Client: The target is a plasmid stabilization protein from Spirosomataceae, possibly just one domain of it: MKVEFDESFEKSIKKLKDPKIKAKLIDLIELLEEVNTVQTIPNIKKMQGFQSFYRIRMGDYRVGFELTDPTTILLIMVAHRKEIYRYFP

The starting design is an 89-residue minibinder: HKFKNKPLGKLNIKLPSGNTFKIDFYKLGKIKYMEVTYKDKKTGKKETVIFYKVDHVLNYMLDDLSDEEEEKVDESVIEQLEEQMEKIQ

Modelled complex:
């Protein structure tokens, strides 16, 4: 799928200091570029109460995104599970 | 050492996983908020997180559920959260 990056996502990446988490995020982004549908993404959940917002579990971190059209993923935020639901969506 | 004001409302939620959430409802001026205390059944670890939106609290609580467990969540959970927030003037 086409992967785009929101400004908020770029800011959230800068807060990540652990190289292992950054490496996992790179691997996840490569996976997102290769899939044809969100249903094949492992550890994905749709956000309840929102139409086109999803999160992916990555260890103790979550990656939040919007499906802006059937083929385009807009990455919005990467944050610890304790923090992401305070701000995302 | 400072004592906290009494909450304006309280809920205790137990999910099908056995995880439990205590939700204390507060108001500061015009701002309503929820203090959510989570206890992880597996680790016994406690965490407390502050939220301003019911939908964010719902997704925080659902984060750790399997798809099967999420289907078993009582529809009244969101209704109880909304009812408590509405009662706070």
């Amino acid at each position: 799928m086409k992967v785009e990056f929101d400004e908020s996502f770029e800011k959230s990446i800068k807060k990540l200091k652990d190289p292992k988490i950054k490496a996992k995020l790179i691997d996840l982004i490569e996976l997102l570029e290769e899939v044809n549908t969100v249903q094949t993404i492992p550890n994905i959940k749709k956000m309840q109460g929102f139409q086109s917002f999803y999160r992916i579990r990555m260890g103790d971190y979550r990656v939040g995104f919007e499906l802006t059209d059937p083929t385009t993923i807009l990455l919005i935020m990467v944050a610890h599970r304790k923090e992401i639901y305070r701000y995302f969506p | 050492h400072k004592f906290k004001n009494k909450p304006l409302g309280k809920l205790n939620i137990k999910l099908p996983s056995g995880n439990t959430f205590k939700i204390d409802f507060y108001k500061l001026g015009k701002i309503k908020y929820m203090e959510v205390t989570y206890k992880d059944k597996k680790t016994g670890k406690k965490e407390t997180v502050i939220f301003y939106k019911v939908d964010h609290v719902l997704n925080y609580m659902l984060d750790d559920l399997s798809d099967e467990e999420e289907e078993k969540v009582d529809e009244s959970v969101i209704e109880q959260l909304e009812e408590q927030m509405e009662k706070i003037q």

Where do they meet?

Consultant: The target offers a helical patch at Y85, R86 and Y87, a loop from M47 to F50, and many basic residues, including K45, R55, R57, R62, R81 and K82. The binder faces these with its fourth strand, first helix, and the following loop and helix. All structures and binding effects here are computed, not measured. Each step changes the binder and is compared with the parent sequence, the best design so far.

Client: In the first helix, H56 hydrogen-bonds to the backbone of target Y85 and R86, and N59 to that of target Q48. What's the effect of H56K with N59I?

Consultant: Negative, and strongly so in the prediction. K56 bonds to the backbone of target F88 instead, while I59 only rests against target Y85. Losing the original hydrogen bonds probably hurts, though the blame can't be divided.

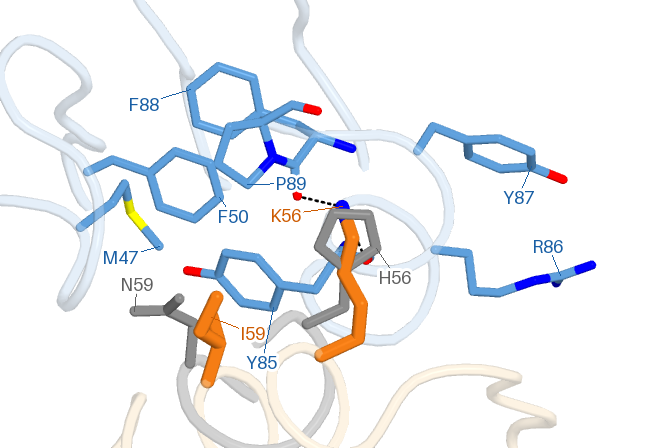
H56K and N59I near target M47, Y85, R86 and F88, with old side chains gray, new ones orange and target residues blue. Here and below, any dashes link polar atoms that lie close in one sampled model; the text goes by what most predictions agree on, which may be fewer bonds.

Client: H56 also lies against target Y85 and Y87. How does H56D alone affect recognition?

Consultant: Predicted recognition suffers badly. D56 still touches target Y85 but makes neither backbone bond. Histidine can donate a hydrogen bond and offer a ring to aromatic neighbours; a charged aspartate does neither.

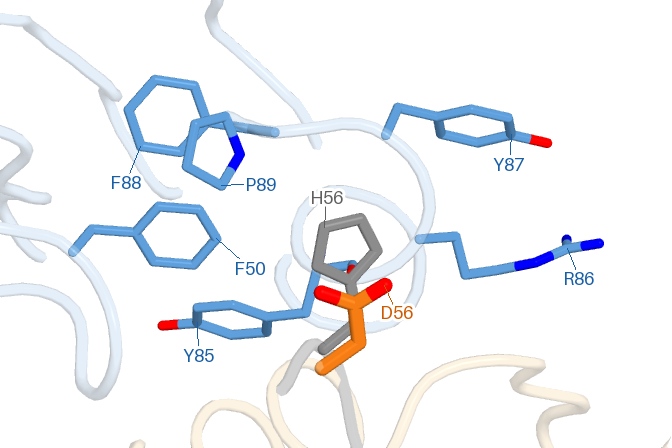
H56D beside target Y85, R86 and Y87.

Client: E47, on the fourth strand, forms a salt bridge with target R81, and loop residue S66 grazes target K45. How does the E47D, S66A variant compare?

Consultant: It is predicted to bind far more weakly. The shorter D47 pairs with target K82 instead, and A66 makes no lasting contact. Binder D63 also loses its backbone bonds to target R55 and R57, so the damage may be indirect.

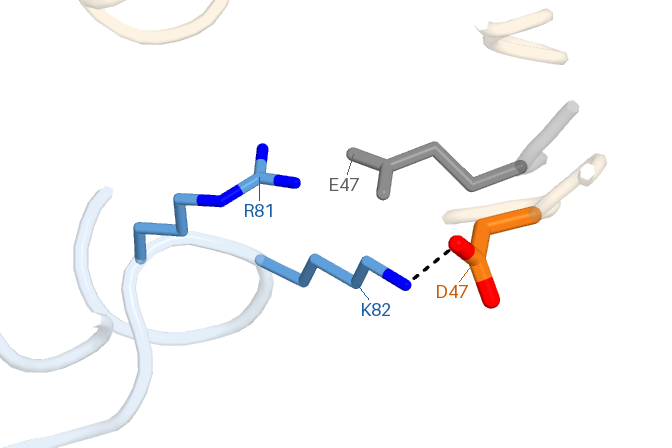
E47D beside target R81 and K82.

Client: N59 nestles among target M47, Q48 and Y85, while D67, in the second helix, brushes target K45. What happens with N59D and D67A?

Consultant: Binding likely falls sharply. D59 keeps the asparagine's contacts and A67 has no stable partner, which hardly explains so large a drop. Binder H56 does lose its hold on target R86 and Y87.

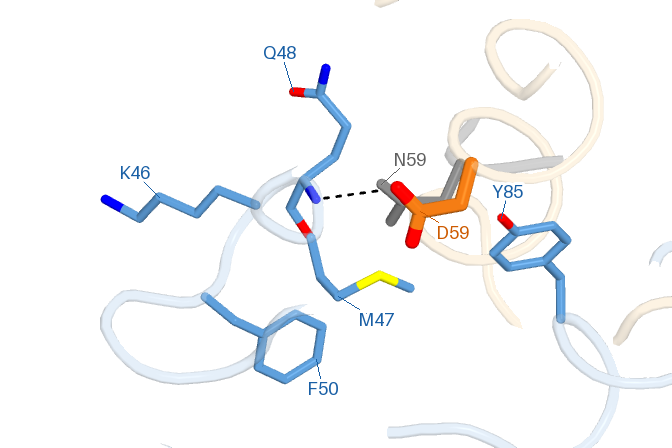
N59D among target M47, Q48 and Y85.

Client: I50, on the fourth strand, makes a backbone hydrogen bond to target R86. What's the verdict on I50V?

Consultant: Neutral, with predicted binding about the same, so the parent sequence stays. V50 keeps the bond, which needs no particular side chain, and both residues suit a strand.

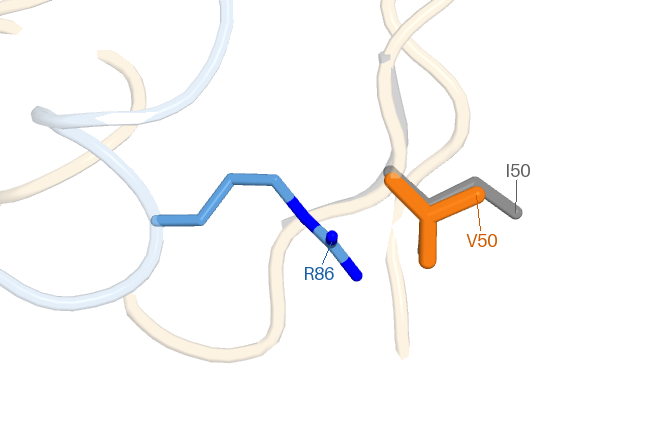
I50V beside target R86.

Client: E47 pairs with target R81, and E70, in the second helix, with target K45 while hydrogen-bonding to target Q48. What's the effect of E47V with E70R?

Consultant: Negative, the prediction says. V47 has no lasting contact, and R70 lies against target K45, close to the like charge of target R55. Removing acids and adding a base probably suits this positive surface poorly.

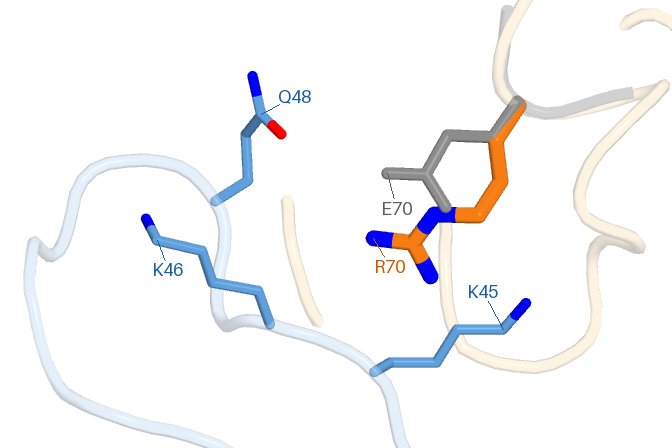
E70R near target K45, K46 and Q48.

Client: In the first helix, D55 touches target F50, and H56 grips the backbone of target Y85 and R86. How do D55H and H56L affect recognition?

Consultant: Modelled recognition suffers greatly. H55 touches target G49 and F50, while L56 reaches only F50, and binder I50 loses its bond to target R86. Leucine's side chain can't hydrogen-bond, so I suspect position 56, given H56D.

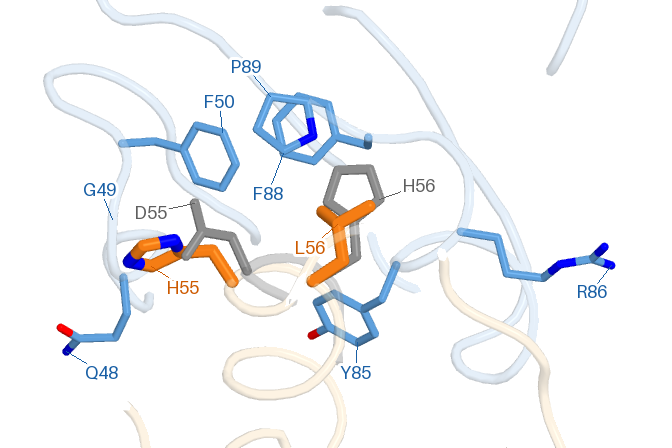
D55H and H56L near target G49, F50, Y85 and R86.

Client: I50 bonds to target R86 through its backbone, and N59 to the backbone of target Q48. How does the I50D, N59K variant compare?

Consultant: It should bind far more weakly, by the prediction. D50 keeps its bond, but K59 leaves target Q48 and lies against target M47, Y85 and P89. Lysine may fit poorly here, or aspartate may unsettle the strand.

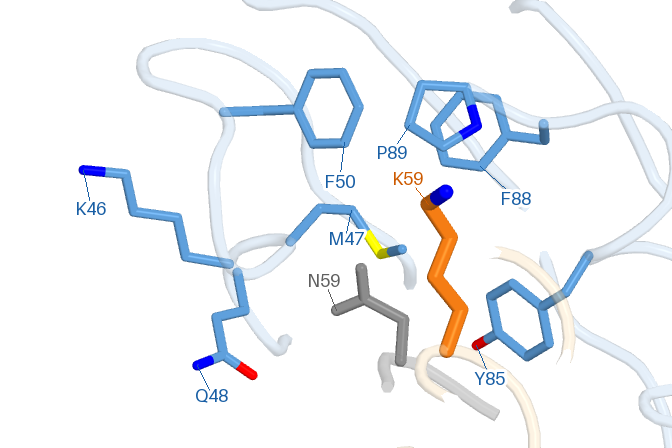
N59K among target M47, Q48, Y85 and P89.

Client: Y38, on the third strand, skims target R81, and V49, on the fourth, rests against target R86. What happens with Y38H and V49K?

Consultant: Binding likely drops steeply. The complex can't be placed reliably, so there are no new contacts to trust. A lysine facing arginine could be repelled, but Y38H may contribute too.

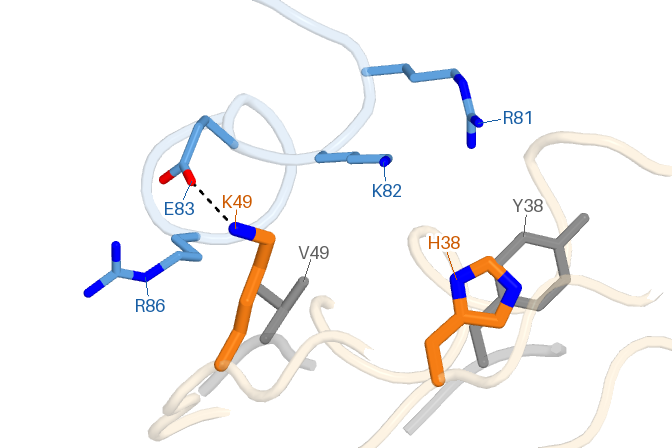
V49K and Y38H near target R81, K82 and R86.

Client: L28, on the second strand, and D74, in the second helix, have no regular target contact. What's the verdict on L28V with D74S?

Consultant: Neutral: predicted binding is essentially unchanged, and neither is kept. V28 stays out of contact and S74 just grazes target Q48. Binder E70 loses its bond to that glutamine at little apparent cost.

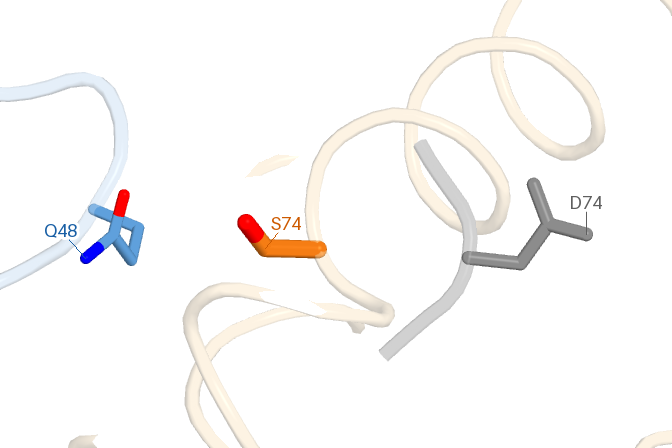
D74S near target Q48, with the old binder laid onto the new pose.

Client: Loop residue L65 makes a backbone hydrogen bond to target K45. What's the effect of L65E?

Consultant: Negative, as modelled. E65 gains a salt bridge to target R81 and a backbone bond to target R57, but approaches the acidic target D60. Binder D63 loses its backbone bonds and E70 its salt bridge, so the rearrangement seems to cost more than it gains.

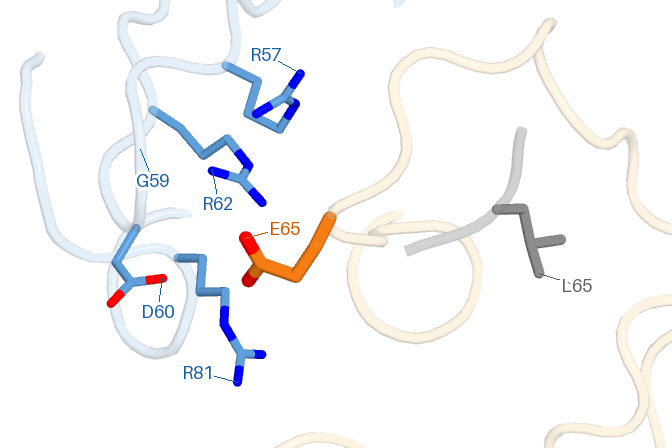
L65E near target R57, D60 and R81, with the old binder laid onto the new pose.

Client: V49 leans on target R86, and L62, in the first helix, on target Q48. How do V49D and L62W affect recognition?

Consultant: Predicted recognition suffers severely, with no dependable arrangement of the complex. Aspartate might have paired with the arginine, but valine's nonpolar contact may matter more. The bulky tryptophan could equally be responsible.

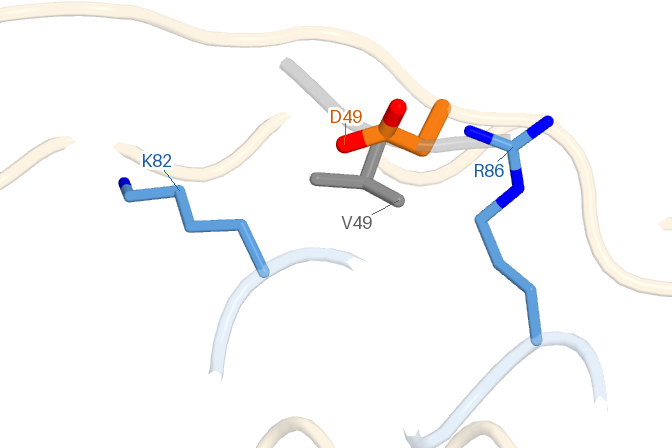
V49D near target K82 and R86.

Client: Y60, in the first helix, lies against target Y85, while E70 engages target K45 and Q48. How does the Y60F, E70T variant compare?

Consultant: It is predicted to bind more tightly, and becomes the parent sequence. F60 keeps the aromatic contact, and T70 hydrogen-bonds to target K45. Binder D40 gains salt bridges to target R81 and K82, and binder K42 to target D60, though E47 loses its own to R81. A small shift in fit may help, but this step can't credit either change alone.

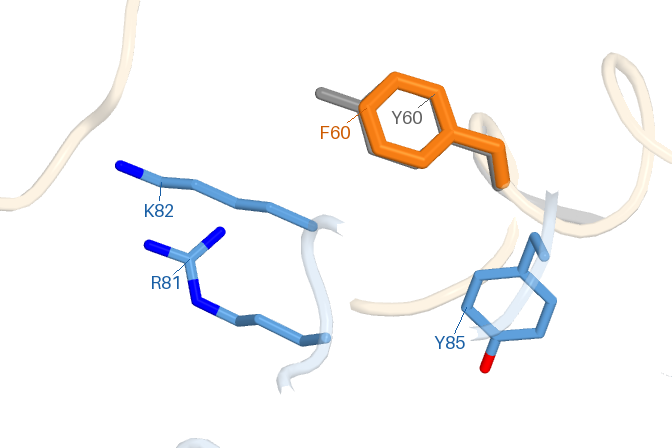
Y60F near target R81, K82 and Y85.

Client: F51, on the fourth strand, lies against target Y85 and R86. D63, in the first helix, forms salt bridges with target R55 and R62 and hydrogen-bonds to target Y85. What happens with F51Y and D63G?

Consultant: Binding likely plunges, and no trustworthy pose emerges. Glycine removes the carboxylate joining those residues and may loosen the helix. That is a plausible cause, though tyrosine's added hydroxyl isn't cleared.

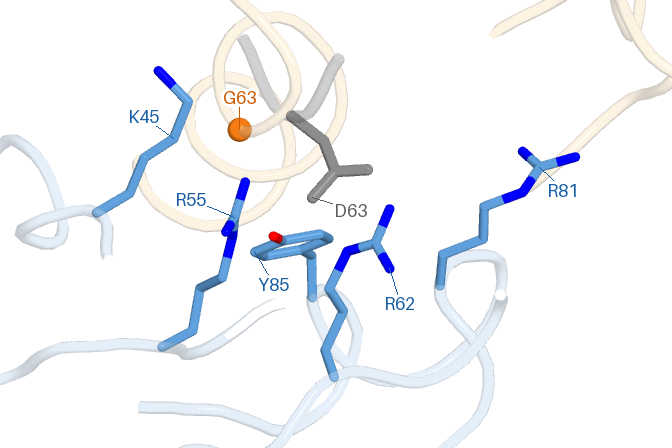
D63G near target R55, R62 and Y85, with the variant laid onto the earlier design's pose.

Client: F51 covers target Y85 and R86, and L62 touches target Q48. What's the verdict on F51D with L62Y?

Consultant: Very unfavourable, with much weaker predicted binding and again an uncertain pose. Aspartate gives up the ring's broad contact, while tyrosine may crowd the target's loop. Either could be enough.

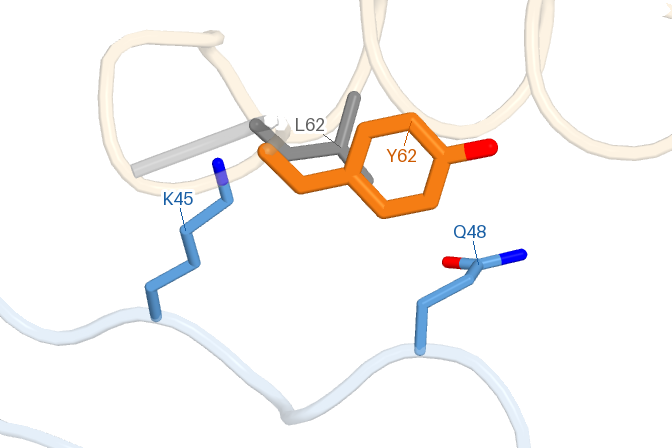
L62Y near target K45 and Q48.

Client: D40, on the third strand, now pairs with target R81 and K82. What's the effect of D40S?

Consultant: Negative in the prediction. S40 makes no lasting contact, and nothing else shifts notably, which suggests the acid is useful in this parent sequence.

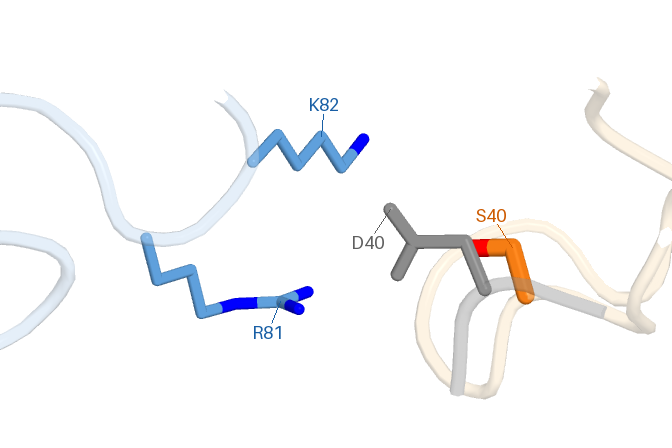
D40S beside target R81 and K82.

Client: D55 sits against target F50. How does D55K affect recognition?

Consultant: Predicted recognition looks essentially the same, so D55 stays. K55 touches target G49 and F50 and hydrogen-bonds to the backbone of G49. This uncharged stretch apparently accepts either charge, and the extra bond brings no clear gain.

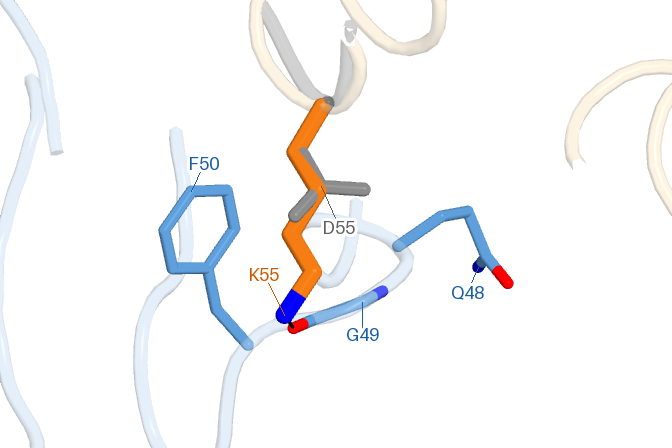
D55K beside target Q48, G49 and F50.

Client: D74 still has no regular partner on the target. How does the D74K variant compare?

Consultant: It binds more tightly in the prediction and is carried forward. K74 hydrogen-bonds to target Q48 and lies along it, and binder T70 now touches Q48 too. Lysine's length probably spans a gap that aspartate and serine leave largely open.

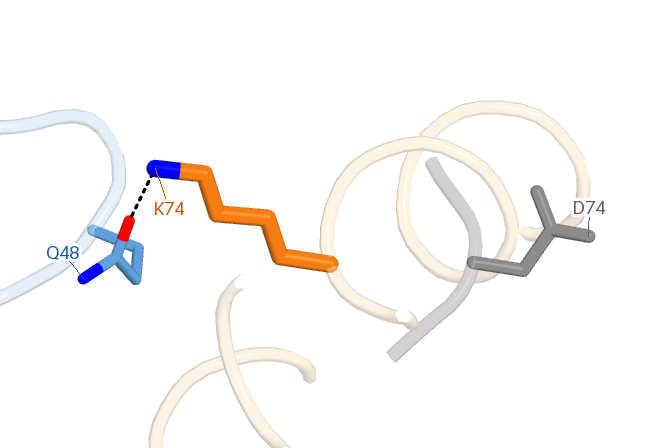
D74K near target Q48, with the old binder laid onto the new pose.

Client: H1, at the binder's tip, has no lasting target contact, and F60 rests on target Y85. What happens with H1S and F60Y?

Consultant: Binding likely stays put, and neither is kept. S1 has no partner either, and Y60 still meets target Y85. Binder D40 and K42 lose their salt bridges while E47 regains target R81, so these pairings may substitute for each other. Either ring seems acceptable, hinting that E70T matters more in the earlier pair.

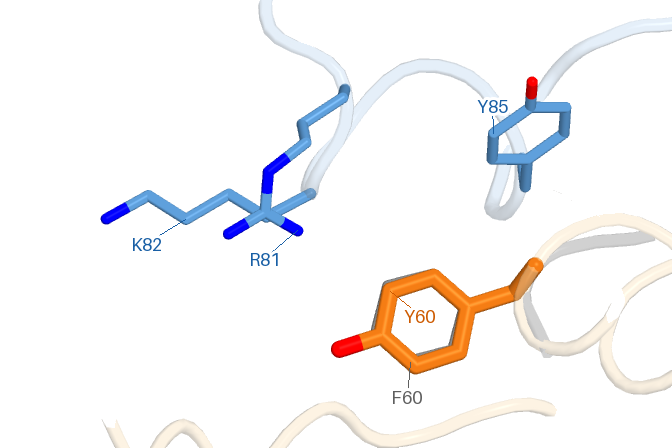
F60Y near target R81, K82 and Y85.

Client: Which design comes out best?

Consultant: The one carrying Y60F, E70T and D74K, which has a confidently modelled interface and better predicted binding than the start: HKFKNKPLGKLNIKLPSGNTFKIDFYKLGKIKYMEVTYKDKKTGKKETVIFYKVDHVLNFMLDDLSDEETEKVKESVIEQLEEQMEKIQ

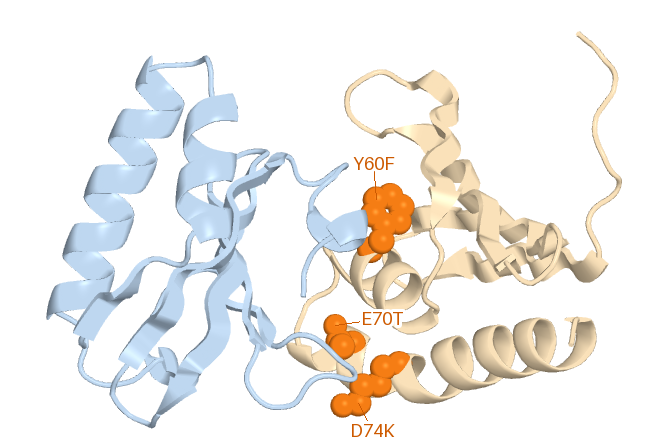
The final complex, with the target pale blue, the binder pale orange and side chains that differ from the start as orange spheres.

Client: So what does this target want from a binder?

Consultant: The predictions favor surrounding target Y85 with binder F51, H56, N59, D63 and an aromatic residue at 60. Histidine at 56 has the most direct support, probably because it combines ring contact with backbone hydrogen bonds. They also favor keeping asparagine at 59 for target Q48, an acid at 63 for target R55 and R62, and compact nonpolar residues at 49 and 62, though these positions and 51 are only changed in pairs.

Around the edge, they favor acids at binder 40 and 47 facing target R81 and K82, threonine at 70 for target K45, and a long hydrogen-bond donor such as lysine at 74 for target Q48. Position 50 accepts isoleucine or valine, and 55 either charge.

They argue against replacing H56, charging 49 or 51, enlarging 62, or putting arginine at 70. Even on this basic surface, an added acid such as glutamate at 65 can lower predicted binding when it displaces existing backbone bonds.